# Reading a nanobody interface with a DUF4286 protein

The target is a DUF4286 domain-containing protein from Bacteroidota.

Target sequence: MYLQNVTFNIDTQAEVEFLSWMKTQHIPEIMATGLPTNFKILKLLTEVHNGGSTYSFQYAFETKQHYDIYEAIHFDGLIAKVDARYKGKYVFFASLLQEMDV

Starting nanobody, numbered sequentially along its chain: EVQLLESGGGEVQPGGSLRLSCAASGFTFSDYSMSWYRQAPGKQREWVSVITTEGSIYYAESVKGRFTISRDNAKNTLYLQMSSLRAEDTAVYYCVRLYKPGVIYISGDYPYWGQGTLVTVKP

Predicted structure:
Amino acid sequence: MYLQNVTFNIDTQAEVEFLSWMKTQHIPEIMATGLPTNFKILKLLTEVHNGGSTYSFQYAFETKQHYDIYEAIHFDGLIAKVDARYKGKYVFFASLLQEMDV
Amino acid sequence: EVQLLESGGGEVQPGGSLRLSCAASGFTFSDYSMSWYRQAPGKQREWVSVITTEGSIYYAESVKGRFTISRDNAKNTLYLQMSSLRAEDTAVYYCVRLYKPGVIYISGDYPYWGQGTLVTVKP
């Protein structure tokens, strides 16, 4: 299983509206691509406050191929929608993780 | 300064072949997955193919078996070999630098697109 972790630091003035939009509009659109199988929303509690709040949005992918196609086809356009709505109010960082057997 | 410069477009008959090139500069080319997109007249941009930093290759179904993506990291160049061209392949083709994991992006920084090269397949 592969996990895309997308971390946003969002200005605190926009935080409540951003989280609501993510839950009701943006994440449903991400899931509608049919490539991620599940998601999680996590708030970072151990952060240095600098006028923003940090959230981790995690999307599960069954295979690396599903992720590679998602990144190539959809991720750019989905981030562009975040940028159109929250221009100048965020930074983001993304990584790809693989669940390891124990 | 990041630059992506496409070349190799032109006019071709159905069944013909073209090789597109994208010269990259201003960044460490081998660190980035790279993609081709195209935009036909009056249509939205559509994804064509991707080659990842690990060398994995994927194609849109409409071009699978006819197009070959490749890269030469020593020359900082992305390629698209197109064969068995059809009228529906007529479009402006764009070279695109995708997201690099581990980099923090600010608003407006992502993604990077070339200016495009026109491919015309005459009916």
């Amino acid at each position: 299983m592969y996990l895309q972790n997308v971390t946003f630091n969002i200005d605190t003035q926009a935080e409540v509206e951003f989280l609501s939009w993510m839950k009701t509009q943006h994440i449903p659109e991400i899931m509608a691509t049919g490539l991620p199988t599940n998601f999680k929303i996590l708030k970072l509690l151990t952060e240095v406050h600098n006028g923003g709040s940090t959230y981790s949005f995690q999307y599960a992918f069954e295979t690396k191929q599903h992720y590679d196609i998602y990144e190539a086809i959809h991720f750019d356009g989905l981030i562009a929608k975040v940028d159109a709505r929250y221009k100048g109010k965020y930074v983001f960082f993304a990584s790809l993780l693989q669940e390891m057997d124990v | 300064e990041v630059q992506l410069l496409e070349s190799g477009g032109g006019e071709v008959q159905p069944g013909g072949s073209l090789r597109l090139s994208c010269a990259a500069s201003g960044f460490t080319f081998s660190d980035y997955s790279m993609s081709w997109y195209r935009q036909a007249p009056g249509k939205q941009r559509e994804w064509v193919s991707v080659i990842t930093t690990e060398g994995s290759i994927y194609y849109a179904e409409s071009v699978k078996g006819r197009f070959t993506i490749s890269r030469d990291n020593a020359k900082n160049t992305l390629y698209l070999q197109m064969s068995s061209l059809r009228a529906e392949d007529t479009a402006v083709y764009y070279c695109v630098r995708l997201y690099k994991p581990g980099v923090i992006y600010i608003s407006g920084d992502y993604p990077y697109w070339g200016q495009g090269t026109l491919v015309t397949v005459k009916p």

None of these binders was made or tested, so every structure and binding effect is a prediction.

## The CDR3 loop

Q: Is G102A+Y105D better, worse or the same for binding as the starting nanobody, our first reference?

A: Far worse, by prediction. In the reference, binder Gly102 and Tyr105 form backbone hydrogen bonds with target Ala94 and Phe92, pairing with a strand. The mutant has no reliable bound arrangement. The pairing may be disrupted, but neither mutation can be blamed alone.

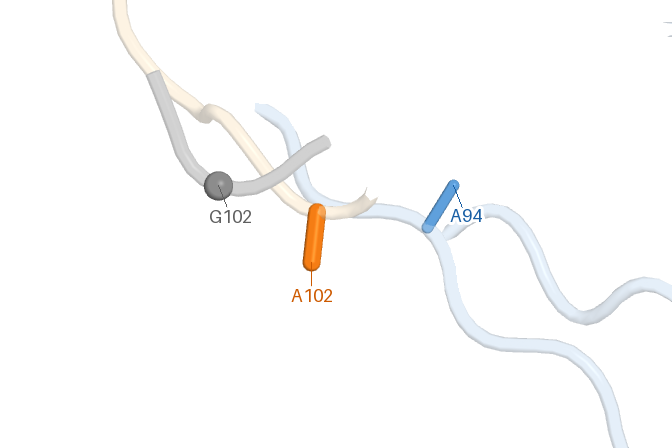
G102A near target Ala94, with the old binder overlaid on the new pose, the old side chain gray, the new orange and the target blue. Only one of the repeated predictions is pictured each time, with dashes for its possible hydrogen bonds; the text follows the consensus of the predictions, so the two can differ.

Q: Suppose we introduce Y110L. What happens to binding?

A: Predicted binding stays put. Binder Tyr110 lies against target Phe75 and Asp76, whereas leucine meets Ile79 and Phe92, apparently an even trade. We keep the reference.

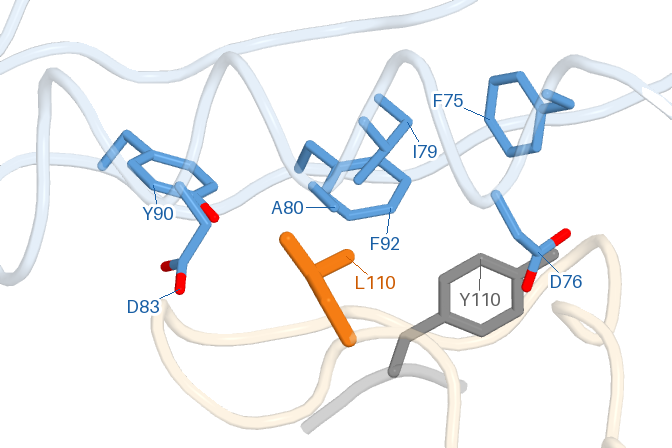
Y110L among target residues including Phe75, Asp76, Ile79 and Phe92.

## CDR2 and the target's helix

Q: Would V50F be expected to raise or lower binding?

A: Lower it, most likely. Phenylalanine touches target Ala72 as valine does, but binder Thr52 loses target Asp68 and binder Leu98 loses Ala72. The larger ring may hold its neighbors off the helix.

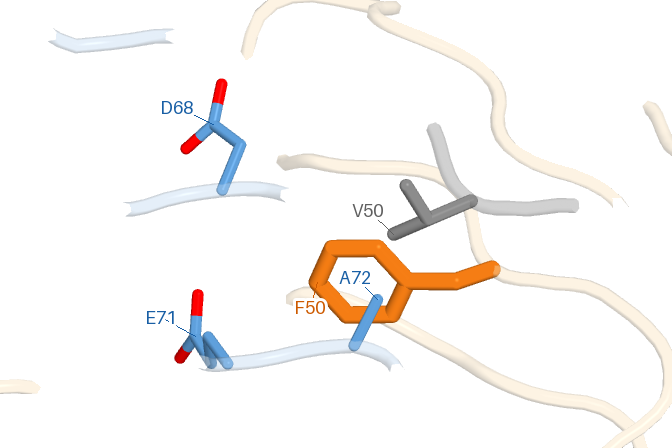
V50F beside target Asp68, Glu71 and Ala72.

## CDR3 along the target's strand

Q: How would you rate I106R as a change to binding?

A: Neutral, most likely. Both side chains rest on target Val91, and binder Tyr110 gains contact with target Phe92. Arginine's hydrocarbon stem may stand in for isoleucine.

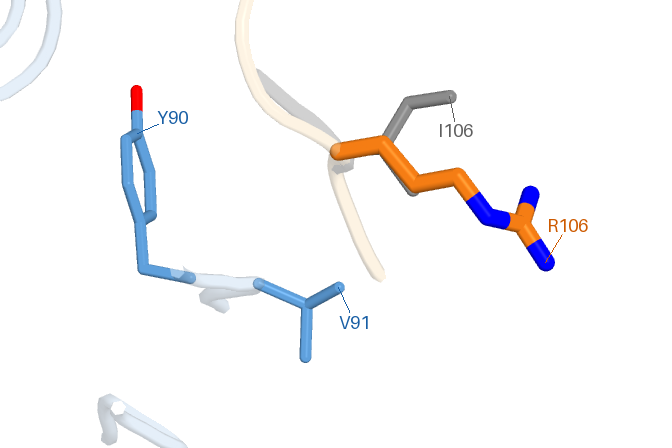
I106R beside target Tyr90 and Val91.

Q: Can Y99F out-bind the reference?

A: No, it is predicted to tie. Removing the hydroxyl from binder Tyr99 costs a hydrogen bond to the backbone of target Ala94. The ring keeps target Phe75 and Phe92 and adds Asp76 and Ile79, which may compensate.

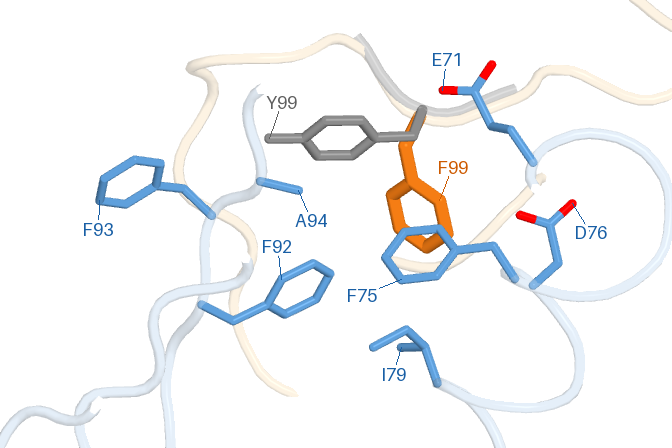
Y99F with target Phe75, Asp76, Ile79, Phe92 and Ala94.

Q: Is S107M better, worse or the same?

A: Much worse in the prediction. Binder Ser107 hydrogen-bonds to target Asp83 and the Gly88 backbone while touching Tyr90. With methionine, no dependable complex emerges, suggesting that a long, nonpolar side chain fits this polar site poorly.

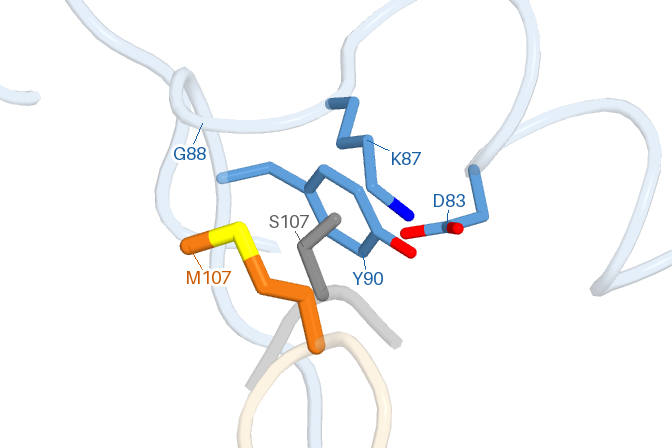
S107M with target Asp83, Lys87, Gly88 and Tyr90.

## Around target Ala72

Q: If we introduce V50T, what happens to binding?

A: Predicted binding increases, and this design becomes the reference. Threonine keeps valine's size and its contact with target Ala72, while adding a hydrogen bond to that residue's backbone, a plausible source of the gain. The surroundings shift too: binder Tyr37 moves its hydrogen bond from target Ala72 to Gly77, and binder Tyr58 gains target Ala72 and Ile73.

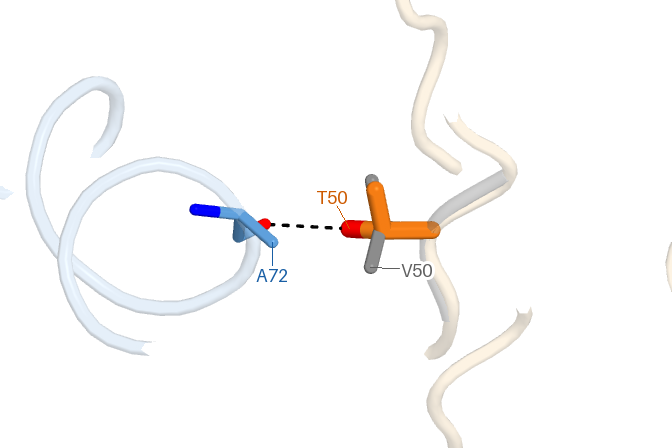
V50T at target Ala72, with the old binder overlaid on the new pose.

Q: Should T50W raise or lower binding?

A: Lower it sharply, most likely. Tryptophan removes the hydroxyl that binder Thr50 offers target Ala72, and the binder can no longer be placed with confidence. Together with the phenylalanine result, this suggests there is little room here.

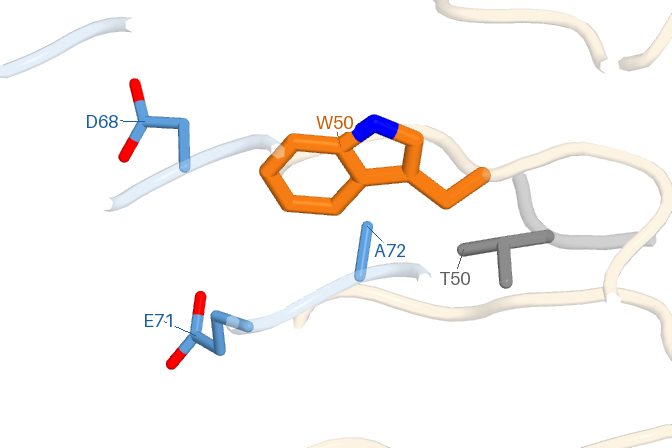
T50W beside target Asp68, Glu71 and Ala72.

Q: How does L98Y rate?

A: Harmful, most likely. Binder Leu98 leans on target Asp76. Tyrosine keeps that contact and adds hydrogen bonds to the backbones of target Glu71 and Ala72, so the contacts do not explain the loss.

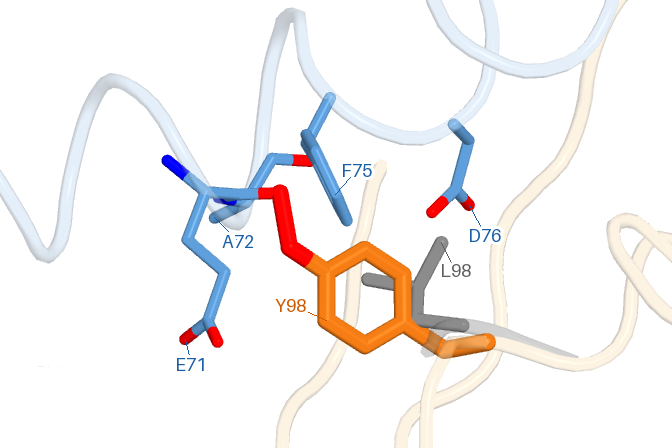
L98Y with target Glu71, Ala72, Phe75 and Asp76.

## Across the helices and the strand

Q: Can R97N+Y105R out-bind the reference?

A: No, it is predicted to fall far short. Binder Arg97 only grazes target Asp76, while binder Tyr105 both pairs with and lies against target Phe92. The mutant finds no convincing fit. Losing Tyr105 is a natural suspect, but the two effects are not separated.

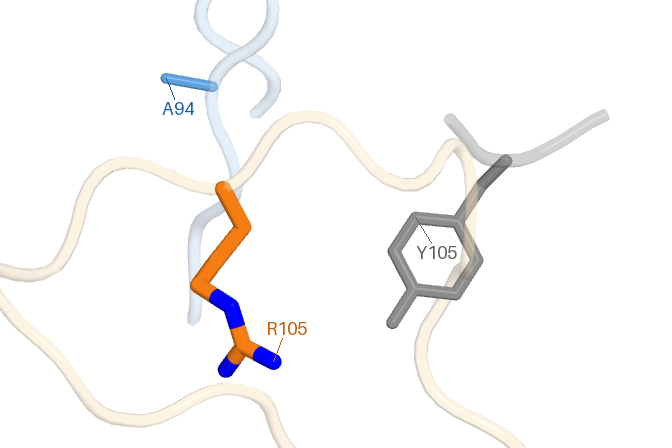
Y105R and target Ala94, with the old binder overlaid on the new pose.

Q: Is Y110V better, worse or the same?

A: Better, by prediction, and it joins V50T in the reference. Binder Tyr110 by now touches target Ile79 and Phe92, and valine touches the same pair, so the contacts leave the gain unexplained. Leucine only tied in the earlier background, which cautions against crediting ring removal alone.

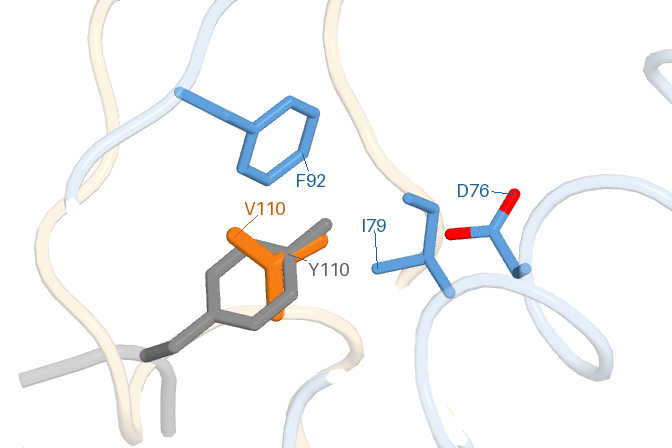
Y110V with target Asp76, Ile79 and Phe92.

Q: What happens to binding with Y58E+S107L?

A: Predicted binding decreases steeply. Binder Tyr58 covers target Ile69, Ala72 and Ile73, and binder Ser107 hydrogen-bonds to target Asp83, Gly88 and Tyr90. The mutant's placement is uncertain. Charge on a nonpolar patch, nonpolar bulk in a polar site, or both could be responsible.

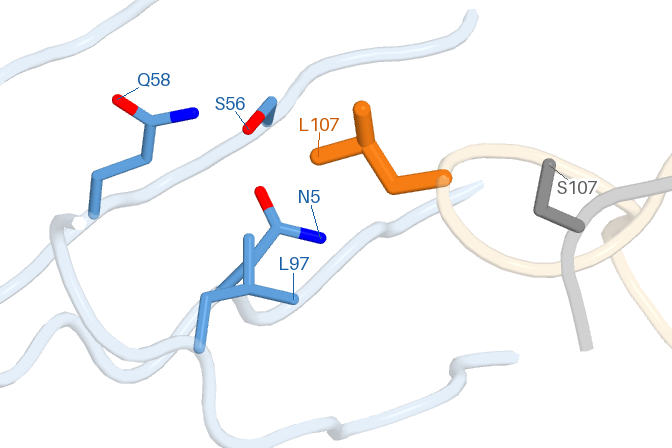
S107L with target Asn5, Ser56, Gln58 and Leu97, the old binder overlaid on the new pose.

## Beside target Phe75 and Phe92

Q: Would you expect Y99N to raise or lower binding?

A: Neither; it would likely leave binding unchanged. Asparagine gives up tyrosine's contacts with target Phe75, Phe92 and Ala94, but adds a side-chain hydrogen bond to Asp76 alongside the existing backbone one. Polar contact seems to offset lost packing, and the reference keeps Tyr99.

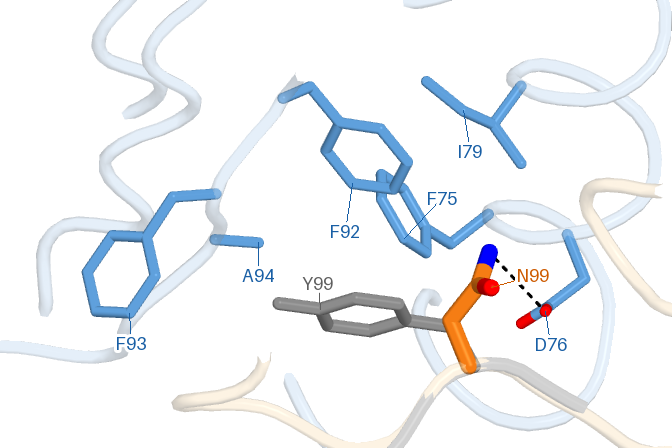
Y99N with target Phe75, Asp76, Phe92 and Ala94.

Q: How would you rate Y99R+Y105R?

A: Very harmful, most likely. Both binder tyrosines touch target Phe92, and with arginines no trustworthy complex is modelled. This aromatic surface may accommodate charge poorly, although each mutation's share is unknown.

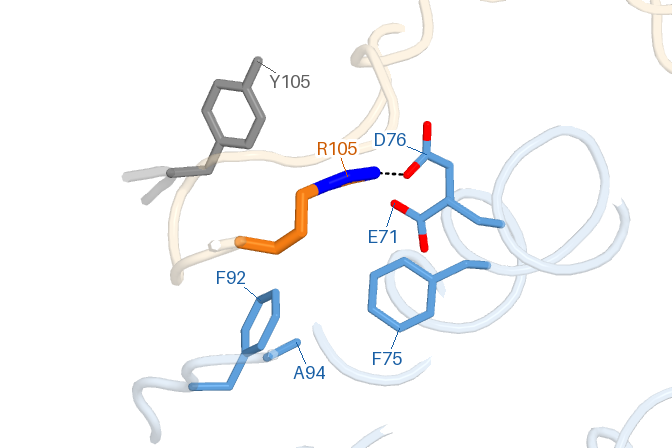
Y105R with target Glu71, Phe75, Asp76, Phe92 and Ala94, the old binder overlaid on the new pose.

Q: Can Y99I+V103E out-bind the reference?

A: Yes, it is predicted to, and both mutations carry forward. Binder Ile99 loses target Ala94 but keeps Phe75 and Phe92 and adds packing against Asp76 and Ile79, a largely nonpolar site. Binder Glu103, like the valine before it, only brushes the strand. Elsewhere, binder Ser107 gains hydrogen bonds to the backbones of target Lys89 and Tyr90, and binder Asp109 gains one to target Asp83, while binder Ile104 and Ile106 loosen their contacts. Neither mutation can take sole credit.

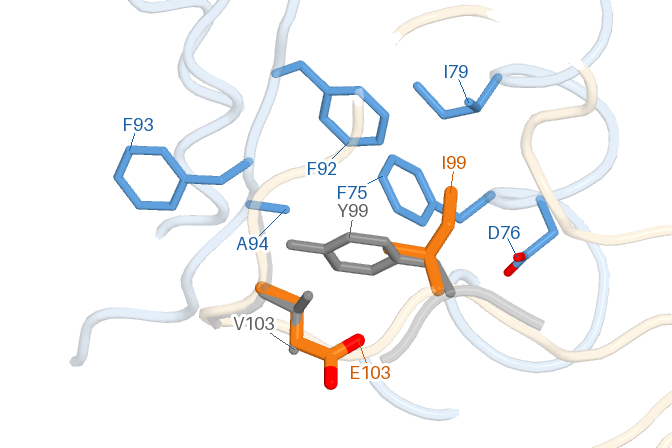
Y99I+V103E with target Phe75, Asp76, Ile79, Phe92, Phe93 and Ala94.

## The CDR2 and CDR3 surfaces

Q: Is T52S better, worse or the same?

A: About the same, as computed. Binder Thr52 scarcely reaches target Ala72, and serine makes no lasting contact, so there is probably little to lose. The reference stands.

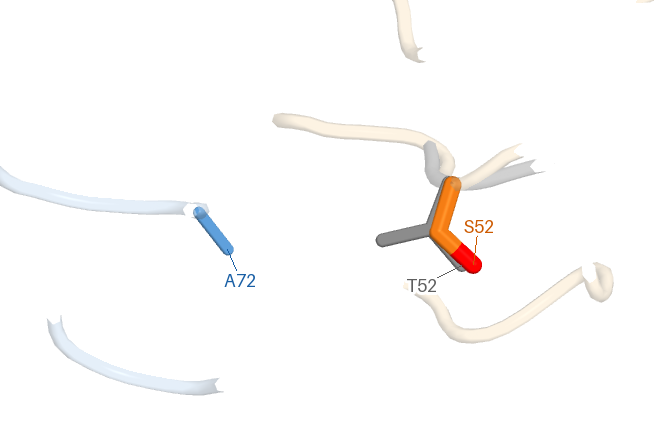
T52S near target Ala72.

Q: Suppose we introduce D109G. What happens to binding?

A: Predicted binding holds steady, and the reference keeps Asp109. Glycine loses the salt bridge to target Lys87 but retains the backbone hydrogen bond to target Asp83. The salt bridge seems to add little, as is common where water competes for charges.

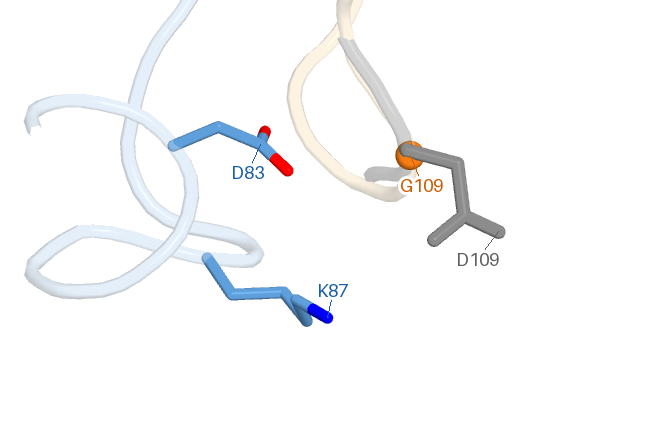
D109G with target Asp83 and Lys87.

Q: Would I99R be expected to raise or lower binding?

A: Lower it greatly, most likely. Arginine forms a salt bridge with target Glu71 and still touches Phe75 and Phe92, but loses packing against Asp76 and Ile79. Binder Gly102 also loses its pairing with target Ala94, and binder Ser107 loses hydrogen bonds to target Lys89 and Tyr90. Accommodating this long, charged side chain may pull the loop out of alignment.

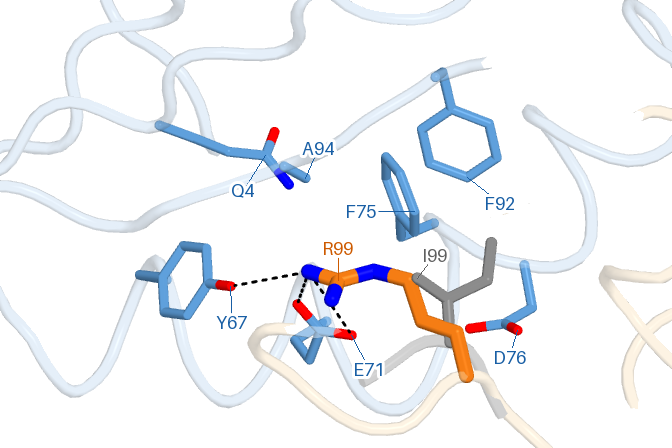
I99R with target Glu71, Phe75, Asp76, Phe92 and Ala94.

Q: Can I104E out-bind the reference?

A: No, its predicted binding falls far short. Binder Ile104 only skims target Val91, Phe92 and Phe93, yet glutamate leaves no credible bound arrangement. Such light contacts do not explain the size of the loss, though charge beside a nonpolar strand may be costly.

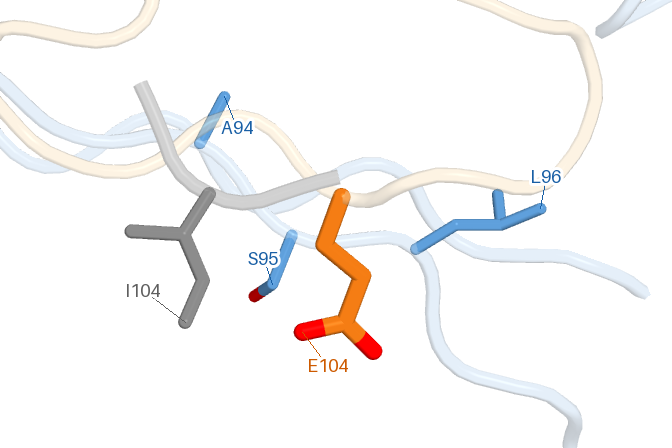
I104E with target Ala94, Ser95 and Leu96, the old binder overlaid on the new pose.

## The whole interface

The best design is V50T+Y99I+V103E+Y110V. It is predicted to bind far better than the starting nanobody, and its interface is modelled with confidence.

Final sequence: EVQLLESGGGEVQPGGSLRLSCAASGFTFSDYSMSWYRQAPGKQREWVSTITTEGSIYYAESVKGRFTISRDNAKNTLYLQMSSLRAEDTAVYYCVRLIKPGEIYISGDVPYWGQGTLVTVKP

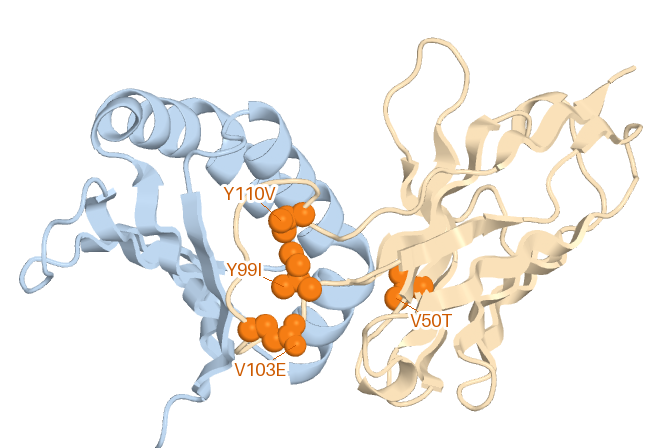
The final complex, with the target pale blue, the binder pale orange and side chains that differ from the start as orange spheres.

The predictions favor a binder that holds both the target's strand and its helical surface. Binder Gly102 and Tyr105 pair with the backbone of target Ala94 and Phe92. Small, polar binder Ser107 bonds to the target backbone from Gly88 to Tyr90, while the backbone of binder residues 108 to 110 engages target Asp83.

On the helices, the predictions favor a small hydrogen-bond donor, threonine, at binder position 50 facing target Ala72, with binder Tyr37, Trp47, Tyr58, Leu98 and Pro111 supplying further contact. Near target Phe92, they favor valine at binder position 110. Binder position 99 accepts several uncharged side chains, with isoleucine, accompanied by Glu103, faring best.

They disfavor large rings at binder position 50, tyrosine at 98, arginine at 99, glutamate at 104 and nonpolar bulk at 107. Charge at binder positions 58 and 105 is also suspect, though it appears only in paired mutations. An added salt bridge or hydrogen bond is no guarantee of better predicted binding, especially when it comes at the expense of the strand pairing.